Antibody Fv designs against the ascorbate-specific PTS IIB component

The binder covers a surface of loops and adjoining helices on the ascorbate-specific IIB component of a Bacillaceae phosphotransferase system (PTS). This surface includes a glycine-rich stretch near the N-terminus and neighbouring segments from later in the chain. None of these binders has been made or tested, and all structures and binding effects are predictions.

Target sequence: MNKKPEILMVCGAGLGSSFACEMNVEDVLKEQNMEAKLSHCDISTASSTPADVIVTGANFESQFKQYDIQIPIIYLQRMVDKNEIRDKLLPELEKL

Starting Fv: VH: QVQLQQSDAELVKPGASVKISCKASGYTFTSNYIHWAKQKPEQGLEWIGYIDPKNGNAKYNEKFKGKATLTADKSSSTAYMQLNSLTSEDSAVYFCKRSYPDHWGQGTTLTVSS VL: DIQMTQSPASLSVSVGETVTITCRASENVYEEVAWYQQKQGKSPQLLVYAADVLYDGVPSRFSGSGSGTQYSLKINSLQSEDFGSYYCQHESKFPLTFGGGTRLEIK

Structure prediction before any mutation:
């Protein structure tokens, strides 16, 4: 793996827990000595934003089905749960 | 220190438009969304929408589509909400807020009087 | 739209009492619930987000709980500075609706 993965956060409503999710992803990456390019956007632009993996809340799953997205999407039950982020995100990053 | 400074109270006639400003300082304006909320004295809080200052994209509560237009000016670090076709139902205090960490403007009182 | 039904609408209590305010969502909101305090004439301030995460700087006598459609804010050992209005808000999907509010008055 010769380049930084690009992780797109669609944490989405734009309030406290949404932006806290990006901070938790950063913490998990630091724990693993991993580097990644982090960005965030709203759901309406997610399909046109380049990324290797999307991280979002399970509450957005039905909305994402309306888009034709070809990259992996990680649906978190709790965006503030570092253990869930670690368990779901790291395996996807290893595939890249 | 983070500050969201809102424009002064407005007294306007029905049918007019008003543009409320929210000037940000103490953080990178484009790193966060700006949300807008309405509060009438007896009715609590309503979410109007947000704007992403990085790209100018806005998301609206359907109740406020056509009533409110959200914009942002990166060069002045200022978010704006324009309210059109004002009626007495639009009389309220309007707040801007940053998504996270939590910070609210001081509020702008709009009075629409015939 | 997801409705947030907040109760009680008002409450009169004494300093030192324990208060619980509830918020029922009309559908699952995935613990994406925030609680705000608003003192008279002031802007709201965040107390709790993600249903149970205490915002930095908020006294530990405040706590949030809940899952699915049922959420609560608890204030242990109420202090005189805690009077004011309290609002829940979900952030699960648009629009981000608030509860109707609870006015907490100190007896």

Binder residues carry H: for the heavy chain or L: for the light chain, and target residues have no prefix. Numbering runs sequentially along each chain and follows no antibody scheme. Each design is built from, and compared with, the best one so far, called the working design.

Design 1. The binder bearing L:Lys93His/L:Leu96Tyr is predicted to outperform the starting Fv. In CDR-L3, L:Lys93 only grazes Gln63, whereas the histidine hydrogen-bonds to the backbone of Asn59. L:Tyr96 keeps the leucine's contact with Ala13 but not, in this model, with Leu15. Elsewhere L:Val53 meets Val80, while L:Glu91 loses a hydrogen bond to Ser17 and L:Phe94 leaves Ala13. The new bond may outweigh these losses, but neither swap is tested alone. Both enter the working design.

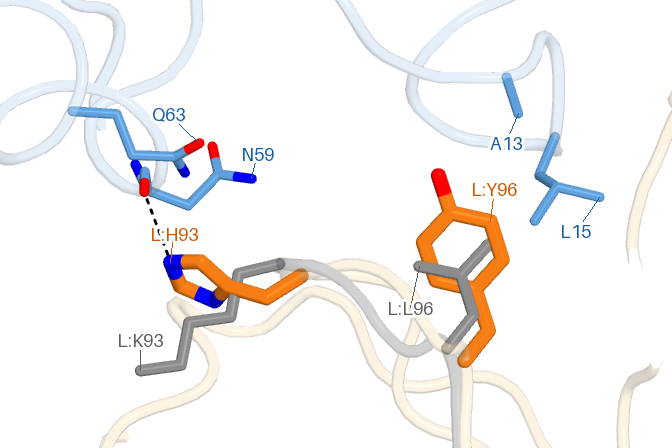
L:Lys93His/L:Leu96Tyr beside Ala13, Leu15, Asn59 and Gln63, with old side chains gray, new ones orange and target residues blue. Dashes in these pictures mark polar contacts in a single prediction; the text counts only contacts that most of the models share.

Design 2. L:Glu31His is expected to improve binding. This CDR-L1 position trades a salt bridge with Arg78 for packing against it. A histidine ring can lie against arginine, and with L:Asp52 already offering a countercharge, packing may be worth more here than a second acid. The swap is kept.

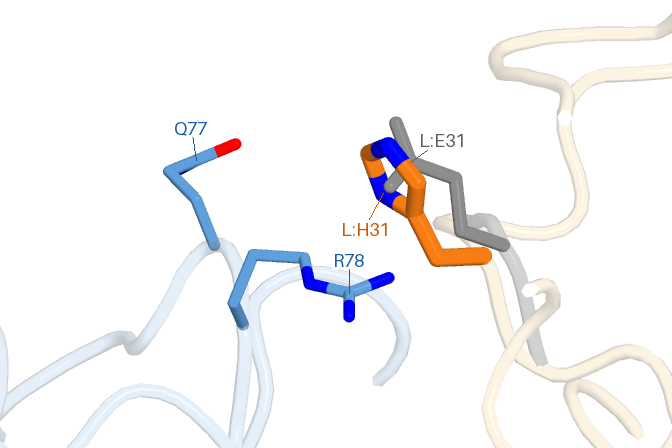
L:Glu31His beside Gln77 and Arg78.

Design 3. Modelling L:Tyr30Phe/L:Asp52Glu suggests poorer binding to the target. The ring at L:30 still rests on Ala58 and Asn59, and the longer acid in CDR-L2 still pairs with Arg78. However, the backbone hydrogen bond from L:Ala50 to Arg78 disappears, as does the contact of H:Tyr33 with Gly14. The extra methylene may hold the arginine in a less useful place. Neither swap is kept.

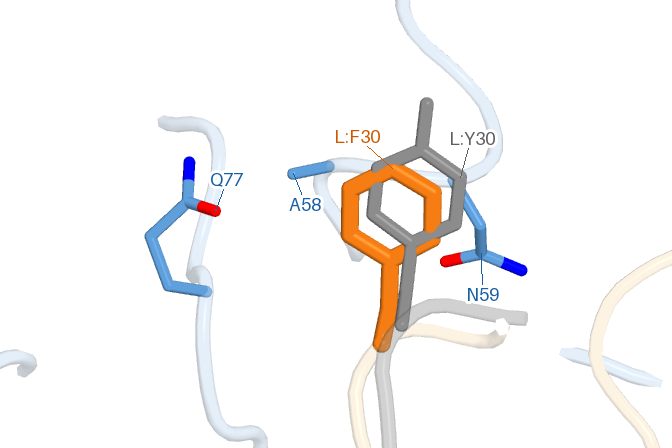
L:Tyr30Phe beside Ala58, Asn59 and Gln77.

Design 4. For the binder carrying L:Ala50Glu/L:Asp52Tyr, predicted association is strongly disfavored relative to the working design. L:Glu50 keeps the alanine's contacts, reaches Ser17 and Met79, and forms a salt bridge with Arg78. L:Tyr52 replaces the aspartate's salt bridge with packing and a hydrogen bond. Farther away, the H:Lys59 salt bridge to Asp42 and the L:His93 bond to Asn59 are lost. Crowding a charge into an alanine-sized space may cost more than the added contacts return. The pair is dropped.

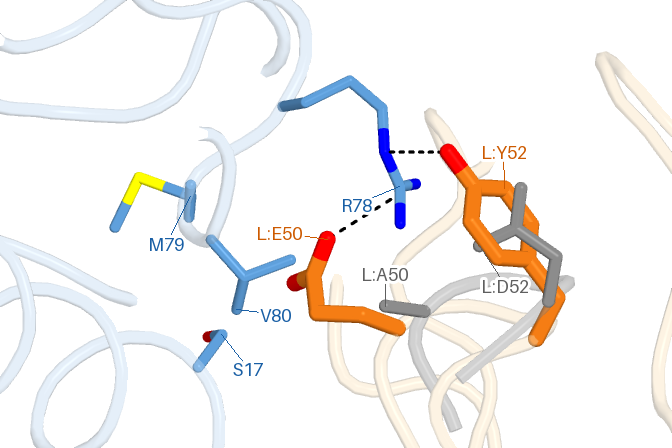
L:Ala50Glu/L:Asp52Tyr beside Ser17, Arg78, Met79 and Val80.

Design 5. What H:Ser99Pro/L:Ser92Gln does to predicted binding is weaken it. In CDR-H3, proline touches Gly14 and Leu15 but, having no donor group, gives up the serine's hydrogen bond to the Gly14 backbone. L:Gln92 bonds to Asn59 through its side chain, where the serine uses its backbone. New heavy-chain contacts with Phe19 and Met23 apparently do not compensate, and the Asp42 salt bridge is lost. Both serines stay.

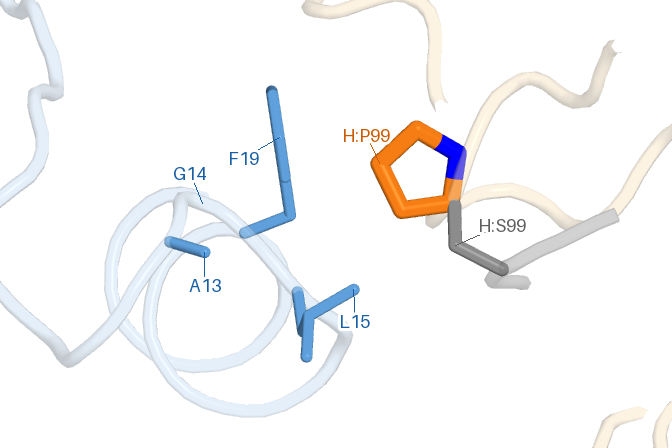
H:Ser99Pro beside Ala13, Gly14, Leu15 and Phe19.

Design 6. The binder bearing L:Tyr30Phe/L:Tyr96Leu is predicted to outperform the working design. Phenylalanine covers Ala58 and Asn59 as tyrosine does. The restored L:Leu96 only brushes Ala13 and Leu15, both of which L:Tyr96 lies against in the working design, but H:His35 and L:Phe94 now close onto Ala13. The smaller residue may leave its neighbours room to settle. Both swaps are carried forward.

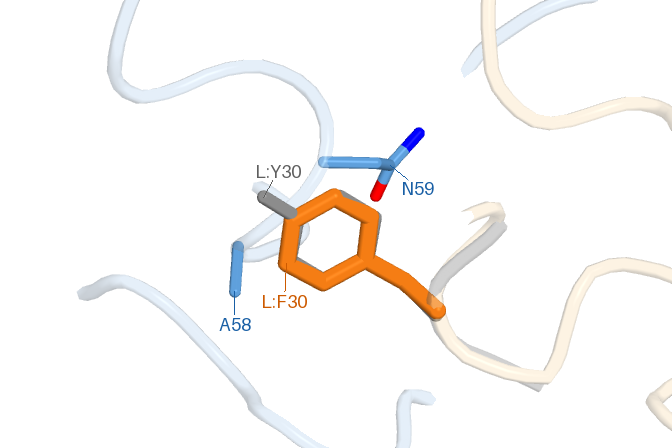
L:Tyr30Phe beside Ala58 and Asn59.

Design 7. H:His35Gly is expected to weaken binding greatly. This CDR-H1 histidine hydrogen-bonds to the Ala13 backbone and sits against Ala13 and Leu15. Glycine makes no lasting contact, and H:Tyr33 also leaves Gly14. Removing the ring probably opens a cavity and leaves a target backbone group without a partner. The histidine stays.

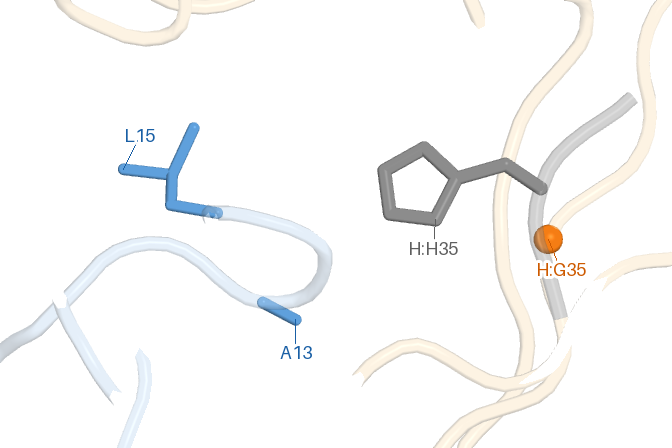
H:His35Gly beside Ala13 and Leu15.

Design 8. Modelling L:Glu91Tyr suggests much poorer binding. The tyrosine keeps this CDR-L3 position's contact with Leu15 and adds Ser17, but H:Tyr33 and H:His35 lose their hold on Ala13, hydrogen bond included. The bulky ring seems to push the target loop away from the heavy chain. The swap is dropped.

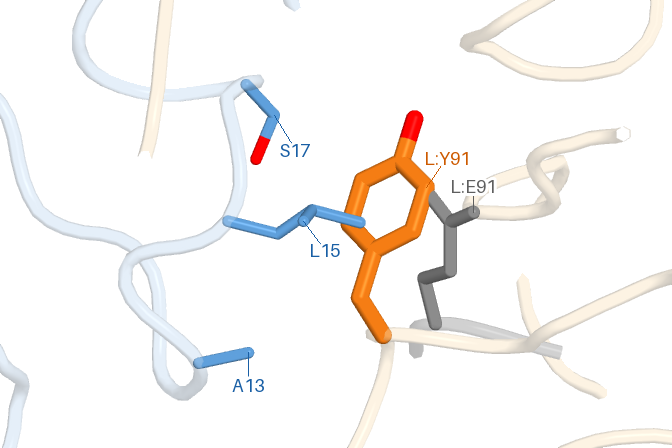
L:Glu91Tyr beside Ala13, Leu15 and Ser17.

Design 9. For the binder carrying H:Tyr100Leu, computed association is strongly disfavored. The CDR-H3 tyrosine spans Leu15, Gly16 and Phe19, while leucine misses Leu15. Packing by H:His35 on Ala13 and H:Ser99 on Gly14 goes too, along with the Asp42 salt bridge. A flat ring probably fits over the exposed backbone at Gly16 better than a branched side chain does. The tyrosine stays.

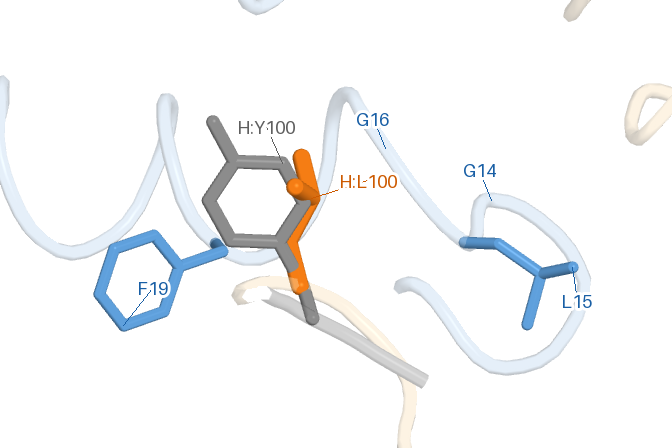
H:Tyr100Leu beside Gly14, Leu15, Gly16 and Phe19.

Design 10. What L:Phe30Ile/L:Tyr49Glu does to modelled binding is weaken it sharply. Isoleucine exchanges the ring's packing on Ala58 and Asn59 for contact with Phe60 and a backbone hydrogen bond to Asn59. The framework residue L:Tyr49 covers Gly16, whereas glutamate finds no stable partner. The Fv shifts on the target, and H:His35 loses its bond to Ala13. Either missing ring could be responsible, and both are retained in the working design.

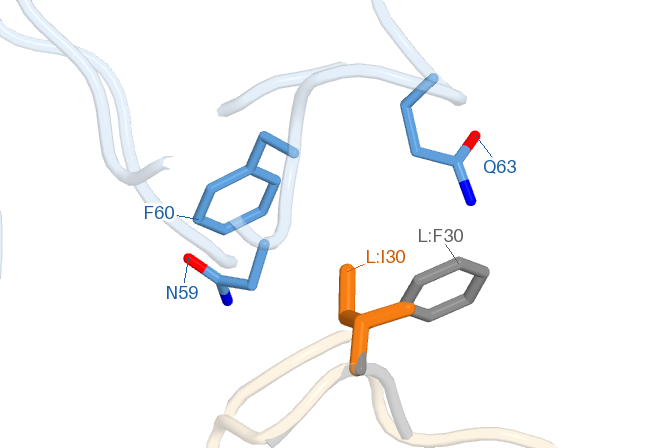
L:Phe30Ile beside Asn59, Phe60 and Gln63, with the old binder overlaid on the new pose.

Design 11. The binder bearing L:Leu96Val is predicted to fall far short of the working design. Valine packs more firmly on Ala13 and Leu15 than leucine does, yet H:Tyr33 and H:His35 let go of Ala13, and the histidine bonds to the Gly14 backbone instead. Since valine is smaller than leucine and tyrosine larger, shape may matter more here than size alone. The leucine stays.

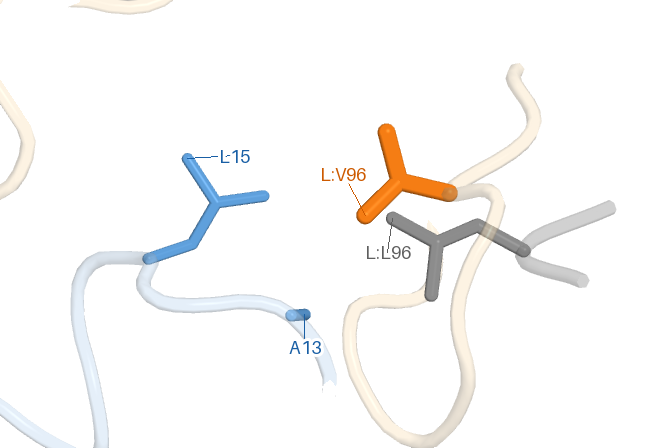
L:Leu96Val beside Ala13 and Leu15.

Design 12. H:Tyr100Phe/L:Phe30Tyr is expected to leave binding about as it is. One ring loses a hydroxyl, the other gains one, and both keep their contacts. Unless the effects cancel, neither hydroxyl matters much, which hints that the gain in design 6 comes from L:96. The working design is unchanged.

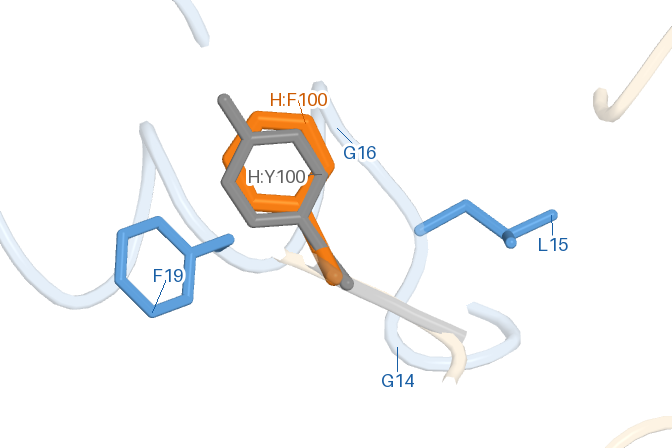
H:Tyr100Phe beside Gly14, Leu15, Gly16 and Phe19.

Design 13. Modelling L:His31Asp/L:Val53Tyr suggests far poorer binding. L:Asp31 leaves Arg78 for Asn59. In CDR-L2, L:Tyr53 keeps the valine's contact with Val80, reaches Arg78 and hydrogen-bonds to the Met79 backbone. The Fv moves, however, and H:Tyr33 and H:His35 come off Ala13, so the new contacts appear to come at the expense of that grip. The pair is dropped.

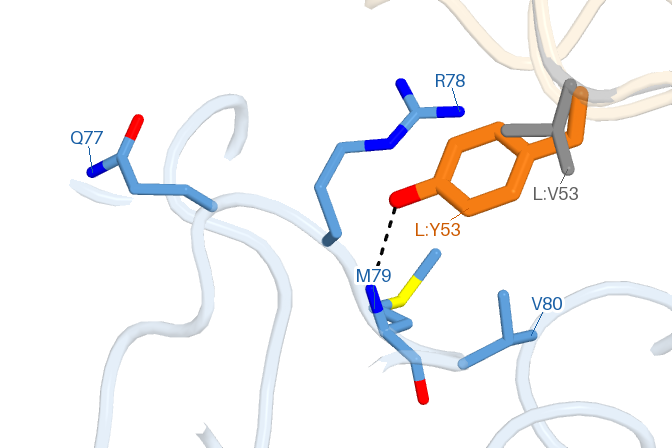
L:Val53Tyr beside Gln77, Arg78, Met79 and Val80, with the old binder overlaid on the new pose.

Design 14. For the binder carrying H:Ser99Phe, predicted association is disfavored relative to the working design. Phenylalanine reaches Leu15 but gives up both the packing and the hydrogen bond at Gly14, and the Asp42 salt bridge breaks. As with proline, nonpolar contact seems a poor exchange for a bond to the target backbone. The serine stays.

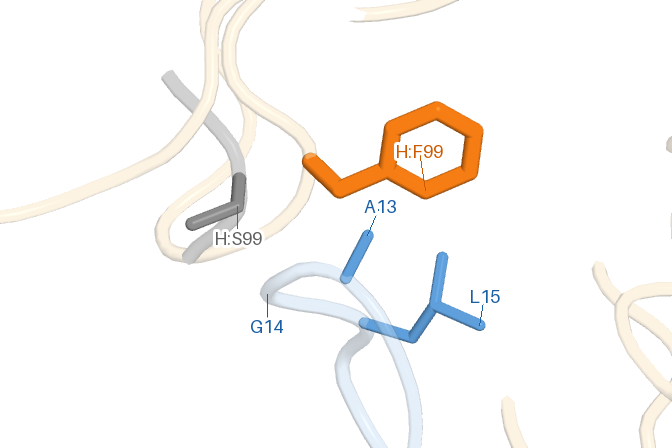
H:Ser99Phe beside Ala13, Gly14 and Leu15.

Design 15. What L:His31Asp/L:Ser92Leu does to predicted binding is weaken it severely. The aspartate loses Arg78 and hardly reaches Asn59. L:Leu92 drops the serine's bond to Asn59, touches Phe60 and pairs backbone to backbone with Ala13. The Fv is displaced, and H:His35 loses its bond to Ala13. Both designs with L:Asp31 move in this way, although neither isolates it. The pair is dropped.

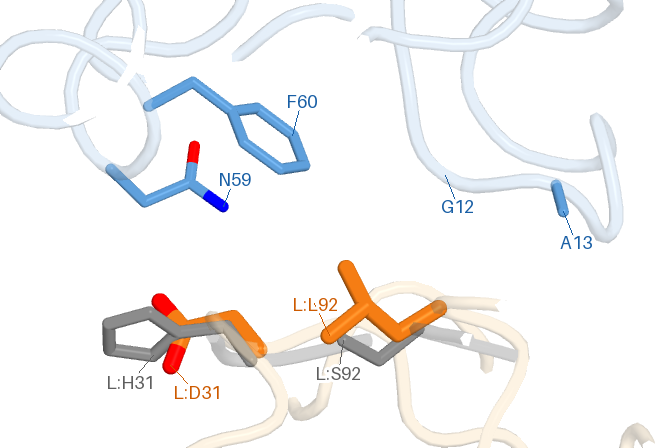
L:His31Asp/L:Ser92Leu beside Gly12, Ala13, Asn59 and Phe60, with the old binder overlaid on the new pose.

Design 16. The binder bearing H:Tyr50Phe is predicted to perform much like the working design. Either ring at this CDR-H2 position rests on Ala13, so the hydroxyl appears dispensable. The swap is not carried forward.

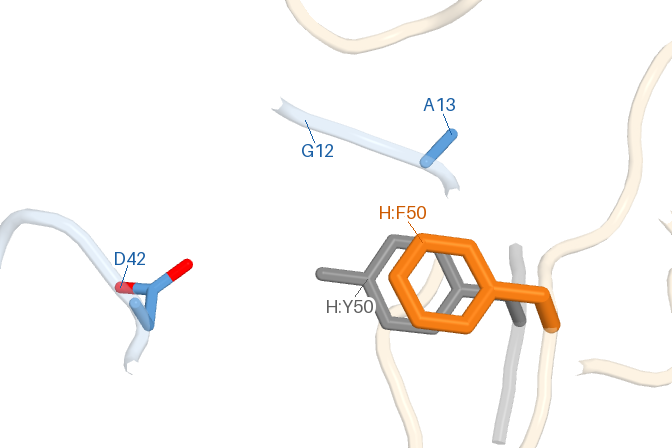
H:Tyr50Phe beside Gly12, Ala13 and Asp42.

The best binder overall is design 6, which differs from the start by L:Tyr30Phe/L:Glu31His/L:Lys93His. It is predicted to bind far better than the starting Fv, and its interface is modelled with confidence.

Final Fv: VH: QVQLQQSDAELVKPGASVKISCKASGYTFTSNYIHWAKQKPEQGLEWIGYIDPKNGNAKYNEKFKGKATLTADKSSSTAYMQLNSLTSEDSAVYFCKRSYPDHWGQGTTLTVSS VL: DIQMTQSPASLSVSVGETVTITCRASENVFHEVAWYQQKQGKSPQLLVYAADVLYDGVPSRFSGSGSGTQYSLKINSLQSEDFGSYYCQHESHFPLTFGGGTRLEIK

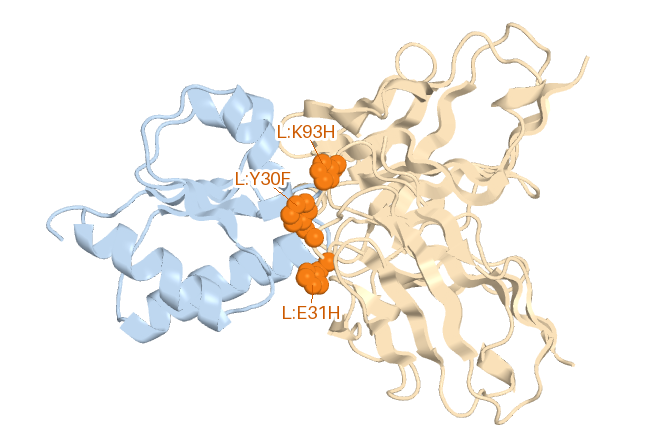
The whole final complex, with the target pale blue, the binder pale orange and the side chains that differ from the start as orange spheres.

The predictions favor a binder that fits closely around the target stretch from Ala13 to Gly16. That fit draws on histidine at H:35 and serine at H:99 for hydrogen bonds to the target backbone, an aromatic ring at H:100, and leucine at L:96. Beside it, H:Lys59 pairs with Asp42. Around Arg78 and Val80, the favored set is histidine at L:31, aspartate at L:52 and small nonpolar residues at L:50 and L:53. Around Asn59 it is a ring at L:30, serine at L:92 and histidine at L:93, although most of these light-chain preferences rest on paired swaps.

The models appear to tolerate phenylalanine or tyrosine at H:50, H:100 and L:30. They disfavor removing interface rings or adding bulky ones at H:99 or L:91. Above all, they disfavor new contacts that pull H:His35 off Ala13: every design that loses this hydrogen bond is predicted to bind far worse.